# A minibinder against a chemoreceptor zinc-binding domain

Our target was a chemoreceptor zinc-binding domain-containing protein from a Gallionellaceae bacterium. The site lay mostly along two helical stretches, with hydrophobic side chains among charged and polar ones.

The target sequence: MNSESEYVIDVPRKAVYFKSSGIDFVEAAEAHMQWRSRLQKHIDGVTTEEWSPSAAGADDCCGLGRWLRGVGRVKFGHFSSFRHLDAEHAEFHGFAGMVLEKVREGSRSEAENLLKNEFSQATRRILIAMNELNDAMSVM

The starting binder, 64 residues in three helices: MTSEERARRVERAIRDPFEDEIAELLLEVLARLARNLPPEERARIQAMVREQLAEIRRRRRRRR

In silico complex, binder last:
């Protein structure tokens, strides 16, 4: 489709609303889901990537984290679902950092268990929290 | 981000080796989040998620 910009006139109201929110939750969700595979590579020792426990544990360096600290907090910080997502996001990064700490310590079996259990459940919780906030933001 | 780029990123995320129970839940949530995308992107993501959910559910039934 090679349409000009003036051709686009039926943008859904929900789509316009989410552009103004400053966050793309699908992008945030897929990005965080990718972390399990990335962490598994470090457990398996098949990557040359340098990724420290503190770097993975820092929850303010990703797009979602910056949004939670910035414009998202200004616009939606009074939503209980915002504060819930903020907390779950911090916990997700905390478990990611713990996995890498176990890798650094040579505790591969513990890193595997943490990845498959606590980290996977944290991934579930952050995505659910994203959906809850997304629903709250969509009430218009 | 382009529709094709988004689809590639989502496909990669879906391939992540989560346990089937957790993967099913994550895919359902991802499909709900996709409701906020423009219609063409939404339909593409939801179709990919639906296909993966069907495969997971078939696999879980066979294991019983």
């Amino acid at each position: 489709m090679n349409s000009e910009s003036e051709y686009v006139i039926d943008v859904p109201r929900k789509a316009v609303y989410f552009k103004s929110s400053g966050i793309d939750f699908v992008e945030a969700a897929e990005a965080h889901m990718q972390w399990r595979s990335r962490l598994q590579k470090h457990i398996d020792g098949v990557t040359t990537e340098e990724w420290s426990p503190s770097a993975a544990g820092a929850d303010d360096c990703c797009g979602l984290g910056r949004w939670l600290r910035g414009v998202g907090r200004v616009k939606f910080g009074h939503f209980s679902s915002f504060r819930h997502l903020d907390a779950e996001h911090a916990e997700f990064h905390g478990f990611a950092g713990m996995v890498l700490e176990k890798v650094r310590e040579g505790s591969r079996s513990e890193a595997e268990n943490l990845l498959k259990n606590e980290f996977s459940q944290a991934t579930r919780r952050i995505l659910i929290a994203m959906n809850e906030l997304n629903d709250a933001m969509s009430v218009m | 981000m382009t529709s094709e780029e988004r689809a590639r990123r989502v496909e990669r995320a879906i391939r992540d080796p989560f346990e089937d129970e957790i993967a099913e839940l994550l895919l359902e949530v991802l499909a709900r989040l996709a409701r906020n995308l423009p219609p063409e992107e939404r339909a593409r993501i939801q179709a990919m998620v639906r296909e993966q959910l069907a495969e997971i559910r078939r696999r879980r039934r066979r294991r019983r």

All the structures and binding effects here were predicted by computation, and none was measured. Each design made one replacement in the best binder design so far.

## The third helix

We began with E to D at position 40, where the binder's glutamate had no lasting contact with the target. Predicted binding was greatly improved, and D40 was carried forward. The aspartate had no lasting contact either, so the contacts did not explain the gain.

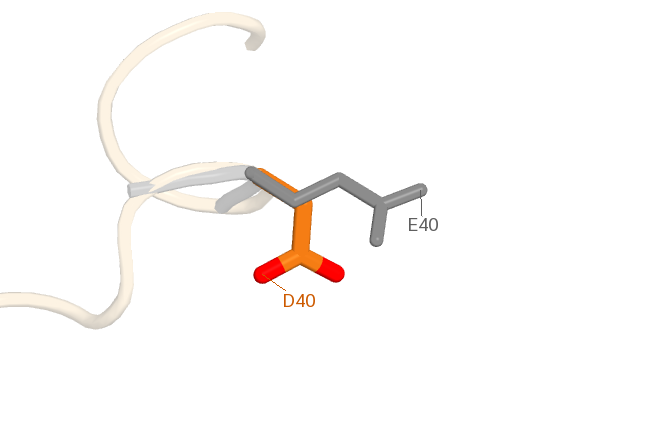
E to D at position 40, with no target residue near enough to draw; close-ups show old side chains in gray, new ones in orange and target residues in blue. Each close-up shows one of several predicted models, with close polar atoms joined by dashes; the text counts only contacts that most of the models share.

## The target-facing helices and their edges

Next came F to M at position 18, whose ring rested against target R36, S120 and T123. The result was a large predicted loss. No reliable bound arrangement emerged; perhaps flexible methionine could not stand in for a broad, rigid ring.

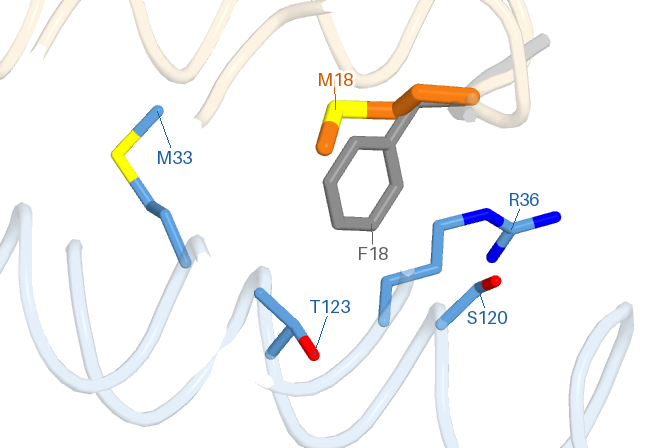
F to M at position 18, with target M33, R36, S120 and T123.

On the second helix, R to P at position 32 replaced an arginine that lay against target N131 and formed a salt bridge with target D135. This was predicted to destabilize the complex severely. The binder's placement became uncertain, plausibly because proline, lacking a backbone amide hydrogen, disrupted the helix.

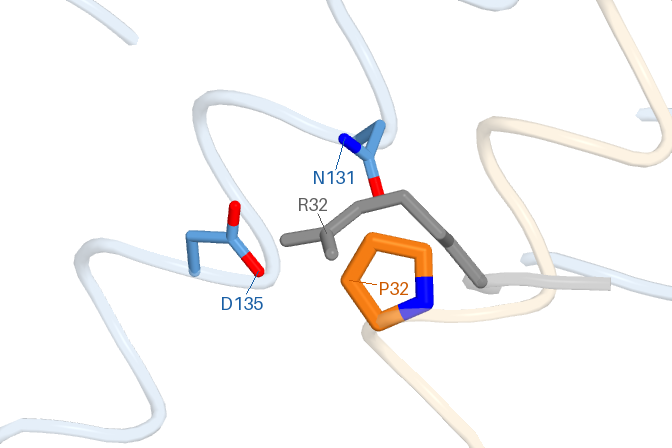
R to P at position 32, overlaid on the earlier pose, with target N131 and D135.

Binder R6 formed a salt bridge with target D24. With R to V at position 6, predicted binding was sharply reduced. There was no dependable model of the complex, but a short, uncharged valine could not have kept that bridge.

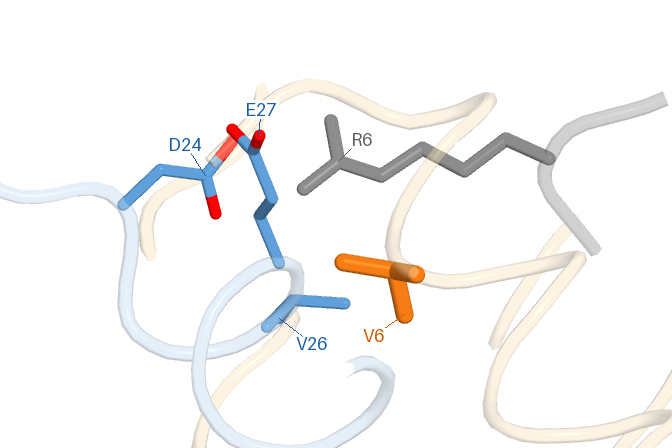
R to V at position 6, overlaid on the earlier pose, with target D24, V26 and E27.

R to N at position 32 returned to the arginine beside target N131 and D135. Predicted binding was essentially unchanged, and the arginine stayed. Asparagine only grazed target N131 and N134, suggesting that the salt bridge was dispensable and that proline's problem had been the backbone.

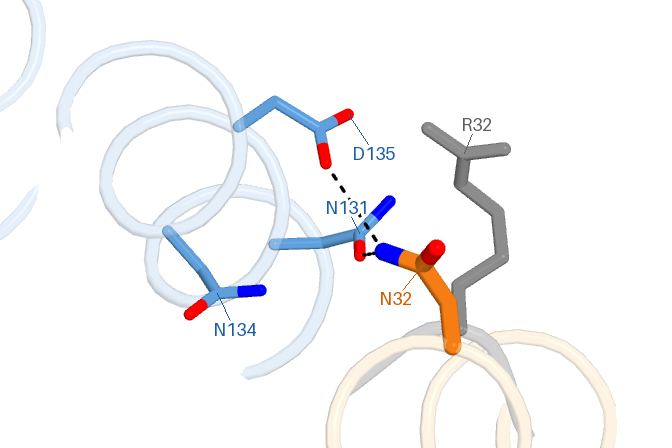
R to N at position 32, with target N131, N134 and D135.

The next design carried R to P at position 9, where arginine lay against target E30 and paired with its charge. It was expected to reduce affinity greatly. The binder could not be placed reliably; proline removed the charge and probably distorted the first helix.

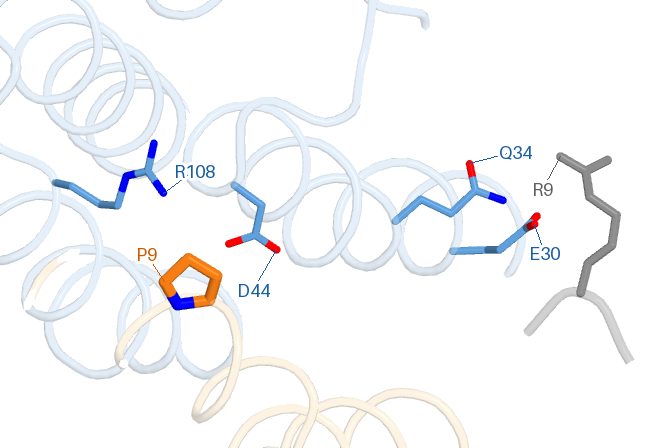
R to P at position 9, overlaid on the earlier pose, with target E30, Q34, D44 and R108.

L to F at position 37 changed a loop residue that touched target V26. A large predicted loss followed, with no clear binding arrangement. Both side chains are hydrophobic, so the ring's size or shape may have been the obstacle.

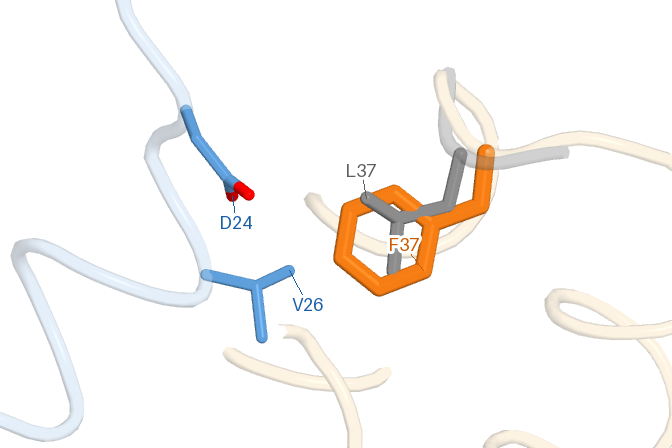
L to F at position 37, overlaid on the earlier pose, with target D24 and V26.

Then came R to T at position 9, again replacing the partner of target E30. This was predicted to diminish binding markedly. Threonine still touched E30, but the salt bridge vanished, as did packing between binder A13 and target Q34. The missing charge and threonine's weaker preference for helices may both have contributed.

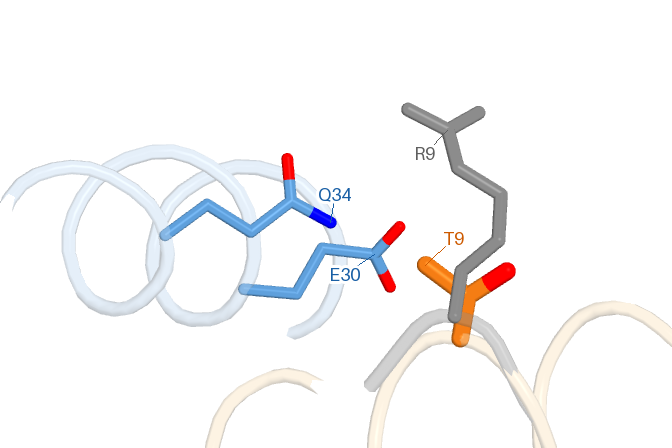
R to T at position 9, with target E30 and Q34.

R to K at position 6 exchanged the arginine paired with target D24 for another positive residue. Predicted binding fell steeply, and no trustworthy pose was found. Charge alone apparently did not suffice in this design.

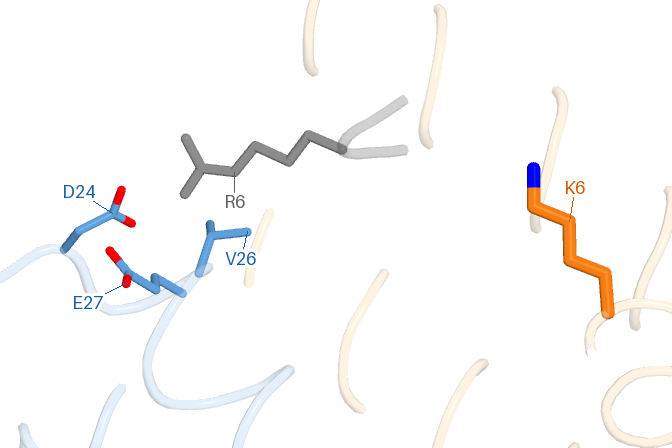
R to K at position 6, overlaid on the earlier pose, with target D24, V26 and E27.

## Back on the third helix

V to T at position 49 added a hydroxyl to a residue with no persistent target contact. Predicted binding stayed about level, and valine was retained. Threonine also made no persistent contact, and its similar shape probably made it easy to accommodate.

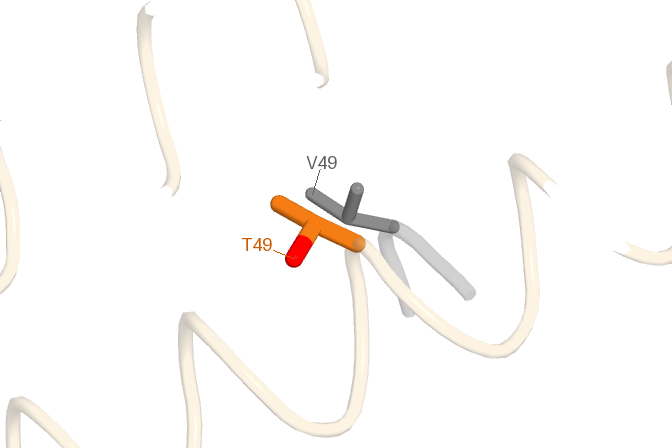
V to T at position 49, with no target residue near enough to draw.

## Around target M33 and the neighbouring surface

Binder A13 sat against target M33 and Q34. A to G at position 13 was predicted to destabilize the complex greatly. The pose was left unresolved; losing the methyl group probably cost both packing and helix stability.

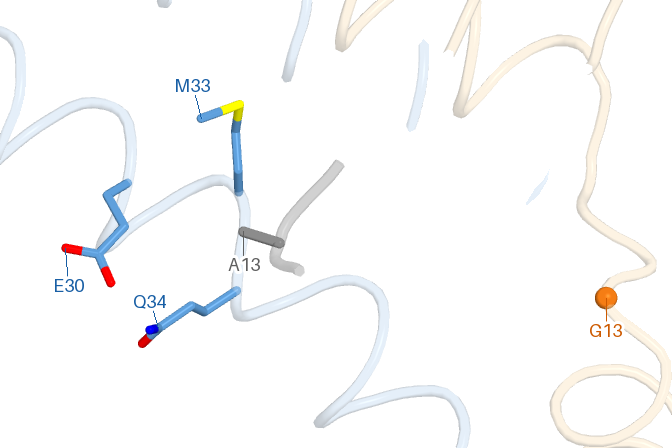
A to G at position 13, overlaid on the earlier pose, with target E30, M33 and Q34.

L to A at position 30 shortened a leucine that only brushed target V26 and A29. The predicted loss was large, with no credible docked arrangement. Such light contacts hardly explained it, so the leucine may also have supported the binder's own fold.

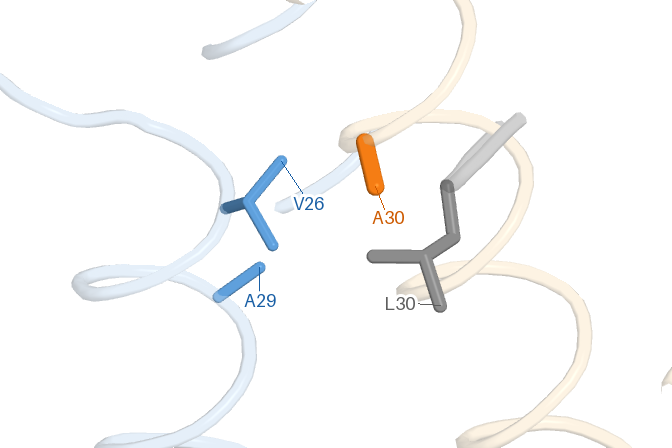
L to A at position 30, overlaid on the earlier pose, with target V26 and A29.

L to E at position 26 put a charge where leucine nestled among target M33, T123, R124 and L127. Expected affinity was about the same, and leucine was kept. The binder shifted, leaving the glutamate against target L127, while binder R9 gained a salt bridge with target E27. New contacts in the shifted pose may have offset those lost.

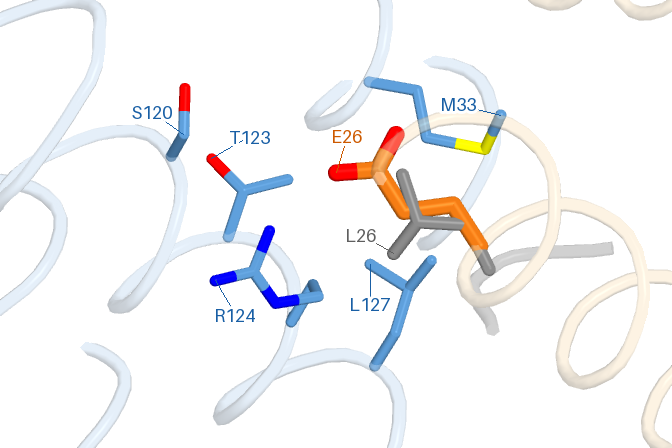
L to E at position 26, with target M33, S120, T123, R124 and L127.

With I to A at position 14, the design trimmed another neighbour of target M33. Predicted binding was much reduced. No pose could be trusted, but alanine was probably too small to fill the space isoleucine left.

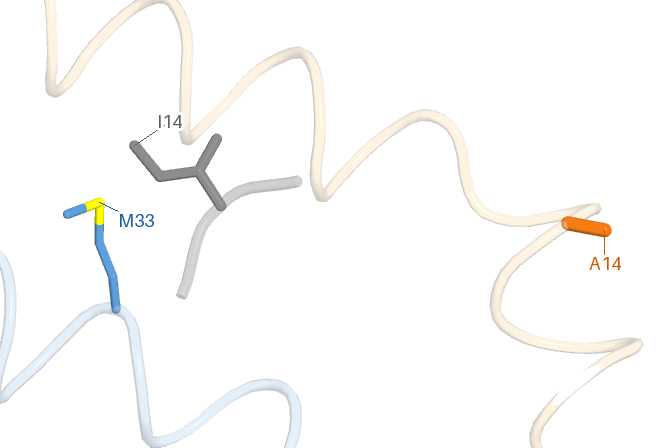
I to A at position 14, overlaid on the earlier pose, with target M33.

Binder L33 reached target F25, M130, N131 and N134. L to V at position 33 was expected to reduce affinity substantially. The complex became poorly defined, perhaps because valine is shorter and, branching next to the backbone, less suited to a helix.

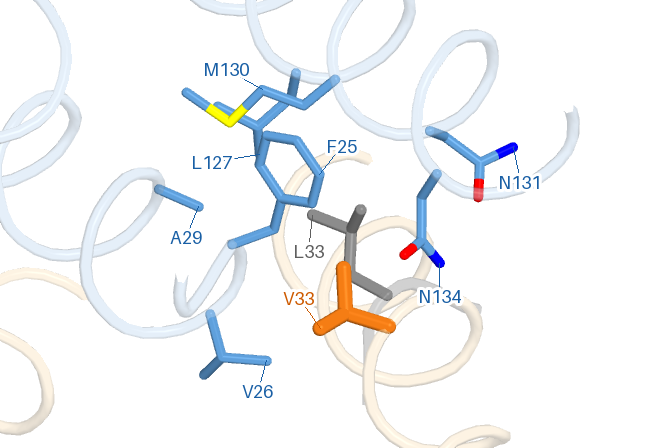
L to V at position 33, overlaid on the earlier pose, with target F25, V26, A29, L127, M130, N131 and N134.

P to W at position 17 replaced a proline that touched target R36 and hydrogen-bonded to it through the backbone. This was predicted to boost binding greatly, and W17 joined D40 in the best design so far. Tryptophan spread across target M33, R36, F119, S120 and T123 and hydrogen-bonded to the backbone of M33. The gain probably came from the indole ring spanning both helical stretches while satisfying its polar NH. Nearby, binder D16 and D20 gained packing against target S37 and R36, respectively, while binder I14 lost target M33 and binder F18 lost target R36.

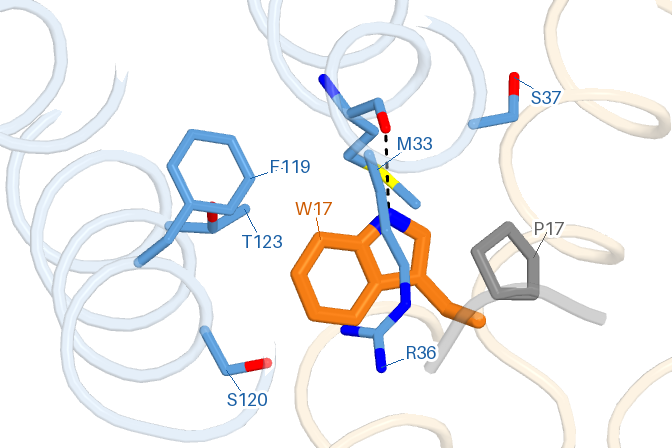
P to W at position 17, with target M33, R36, S37, F119, S120 and T123.

## Opposite target D24 and E30

R to K at position 6 came up again, now alongside W17, with the arginine still bridging to target D24. Predicted binding was effectively unchanged, and arginine remained. Lysine kept the salt bridge; perhaps anchoring by W17 let the binder tolerate a replacement that had been costly before.

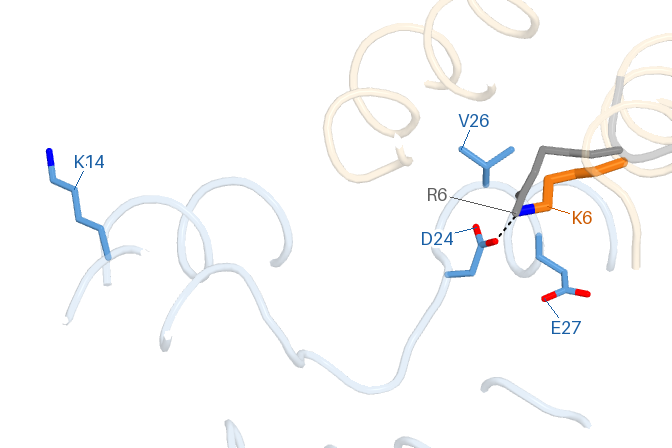
R to K at position 6, with target K14, D24, V26 and E27.

R to Y at position 6 swapped that same partner of target D24 for an aromatic residue. It brought a large predicted loss and no convincing pose. Like valine, tyrosine lacked the positive charge this spot seemed to favor.

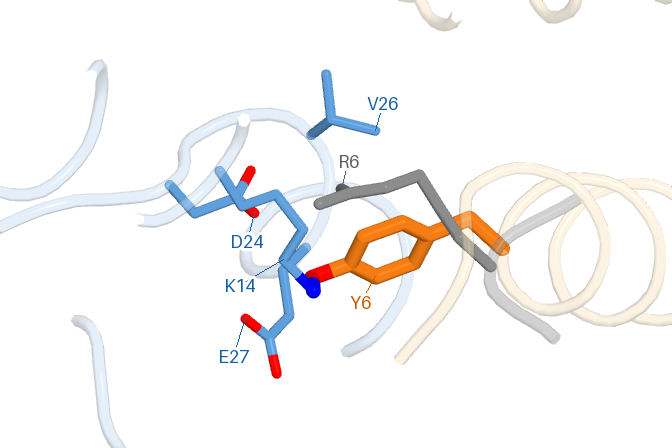
R to Y at position 6, with target K14, D24, V26 and E27.

A to R at position 13 lengthened a side chain that now rested on target E30 and M33. This was predicted to diminish binding strongly. Arginine made a salt bridge with target E30 and touched target Q34, but binder W17 lost target F119 and S120, and binder D16 lost its packing on target S37. The added bulk probably unseated the tryptophan, outweighing the new bridge.

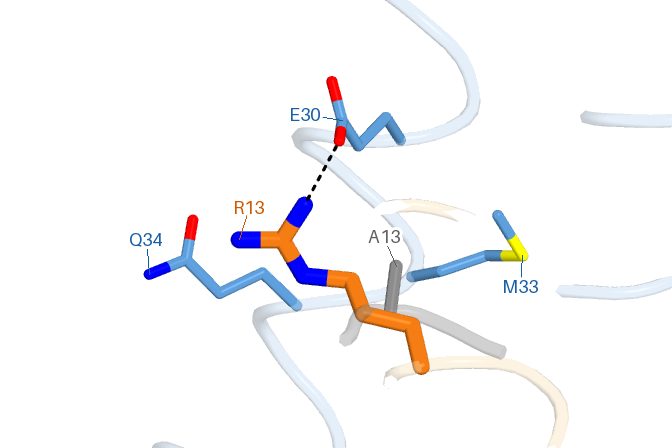
A to R at position 13, with target E30, M33 and Q34.

## The whole interface

The best design overall combined E to D at position 40 with P to W at position 17. Its predicted binding was greatly improved over the start, and its interface was modelled with confidence.

Its sequence: MTSEERARRVERAIRDWFEDEIAELLLEVLARLARNLPPDERARIQAMVREQLAEIRRRRRRRR

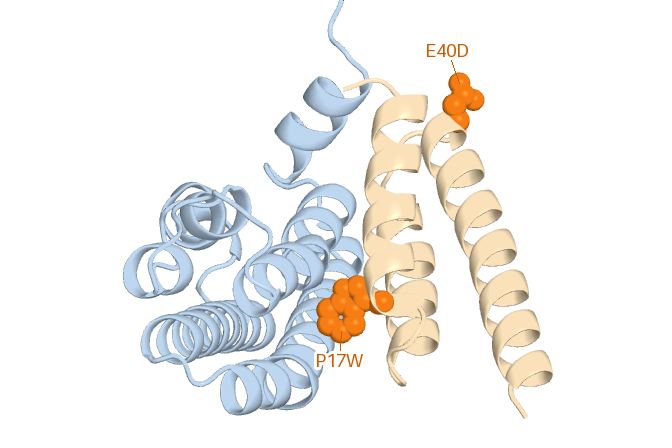
The final complex, with the target in pale blue, the binder in pale orange and side chains that differ from the start as orange spheres.

So what did this target want from a binder? The predictions favored tryptophan at position 17, reaching from target M33 to F119 and T123, and alanine at 13, where both glycine and arginine were costly. They favored leucine at 33 against target F25 and M130, and at 37 against target V26. Binder I14, F18 and L30 were also worth keeping when tested, although that was before W17 arrived. Aspartate was preferred at 40, for reasons the contacts did not reveal.

Opposite the target's acidic D24 and E30, the predictions favored arginine at binder positions 6 and 9, with lysine tolerated at 6 only once W17 was present. There was more latitude at 26, 32 and 49. What they disfavored was proline at helical positions 9 and 32, an uncharged residue at 6, smaller hydrophobic side chains at 14, 30 and 33, and extra bulk at 13 or 37.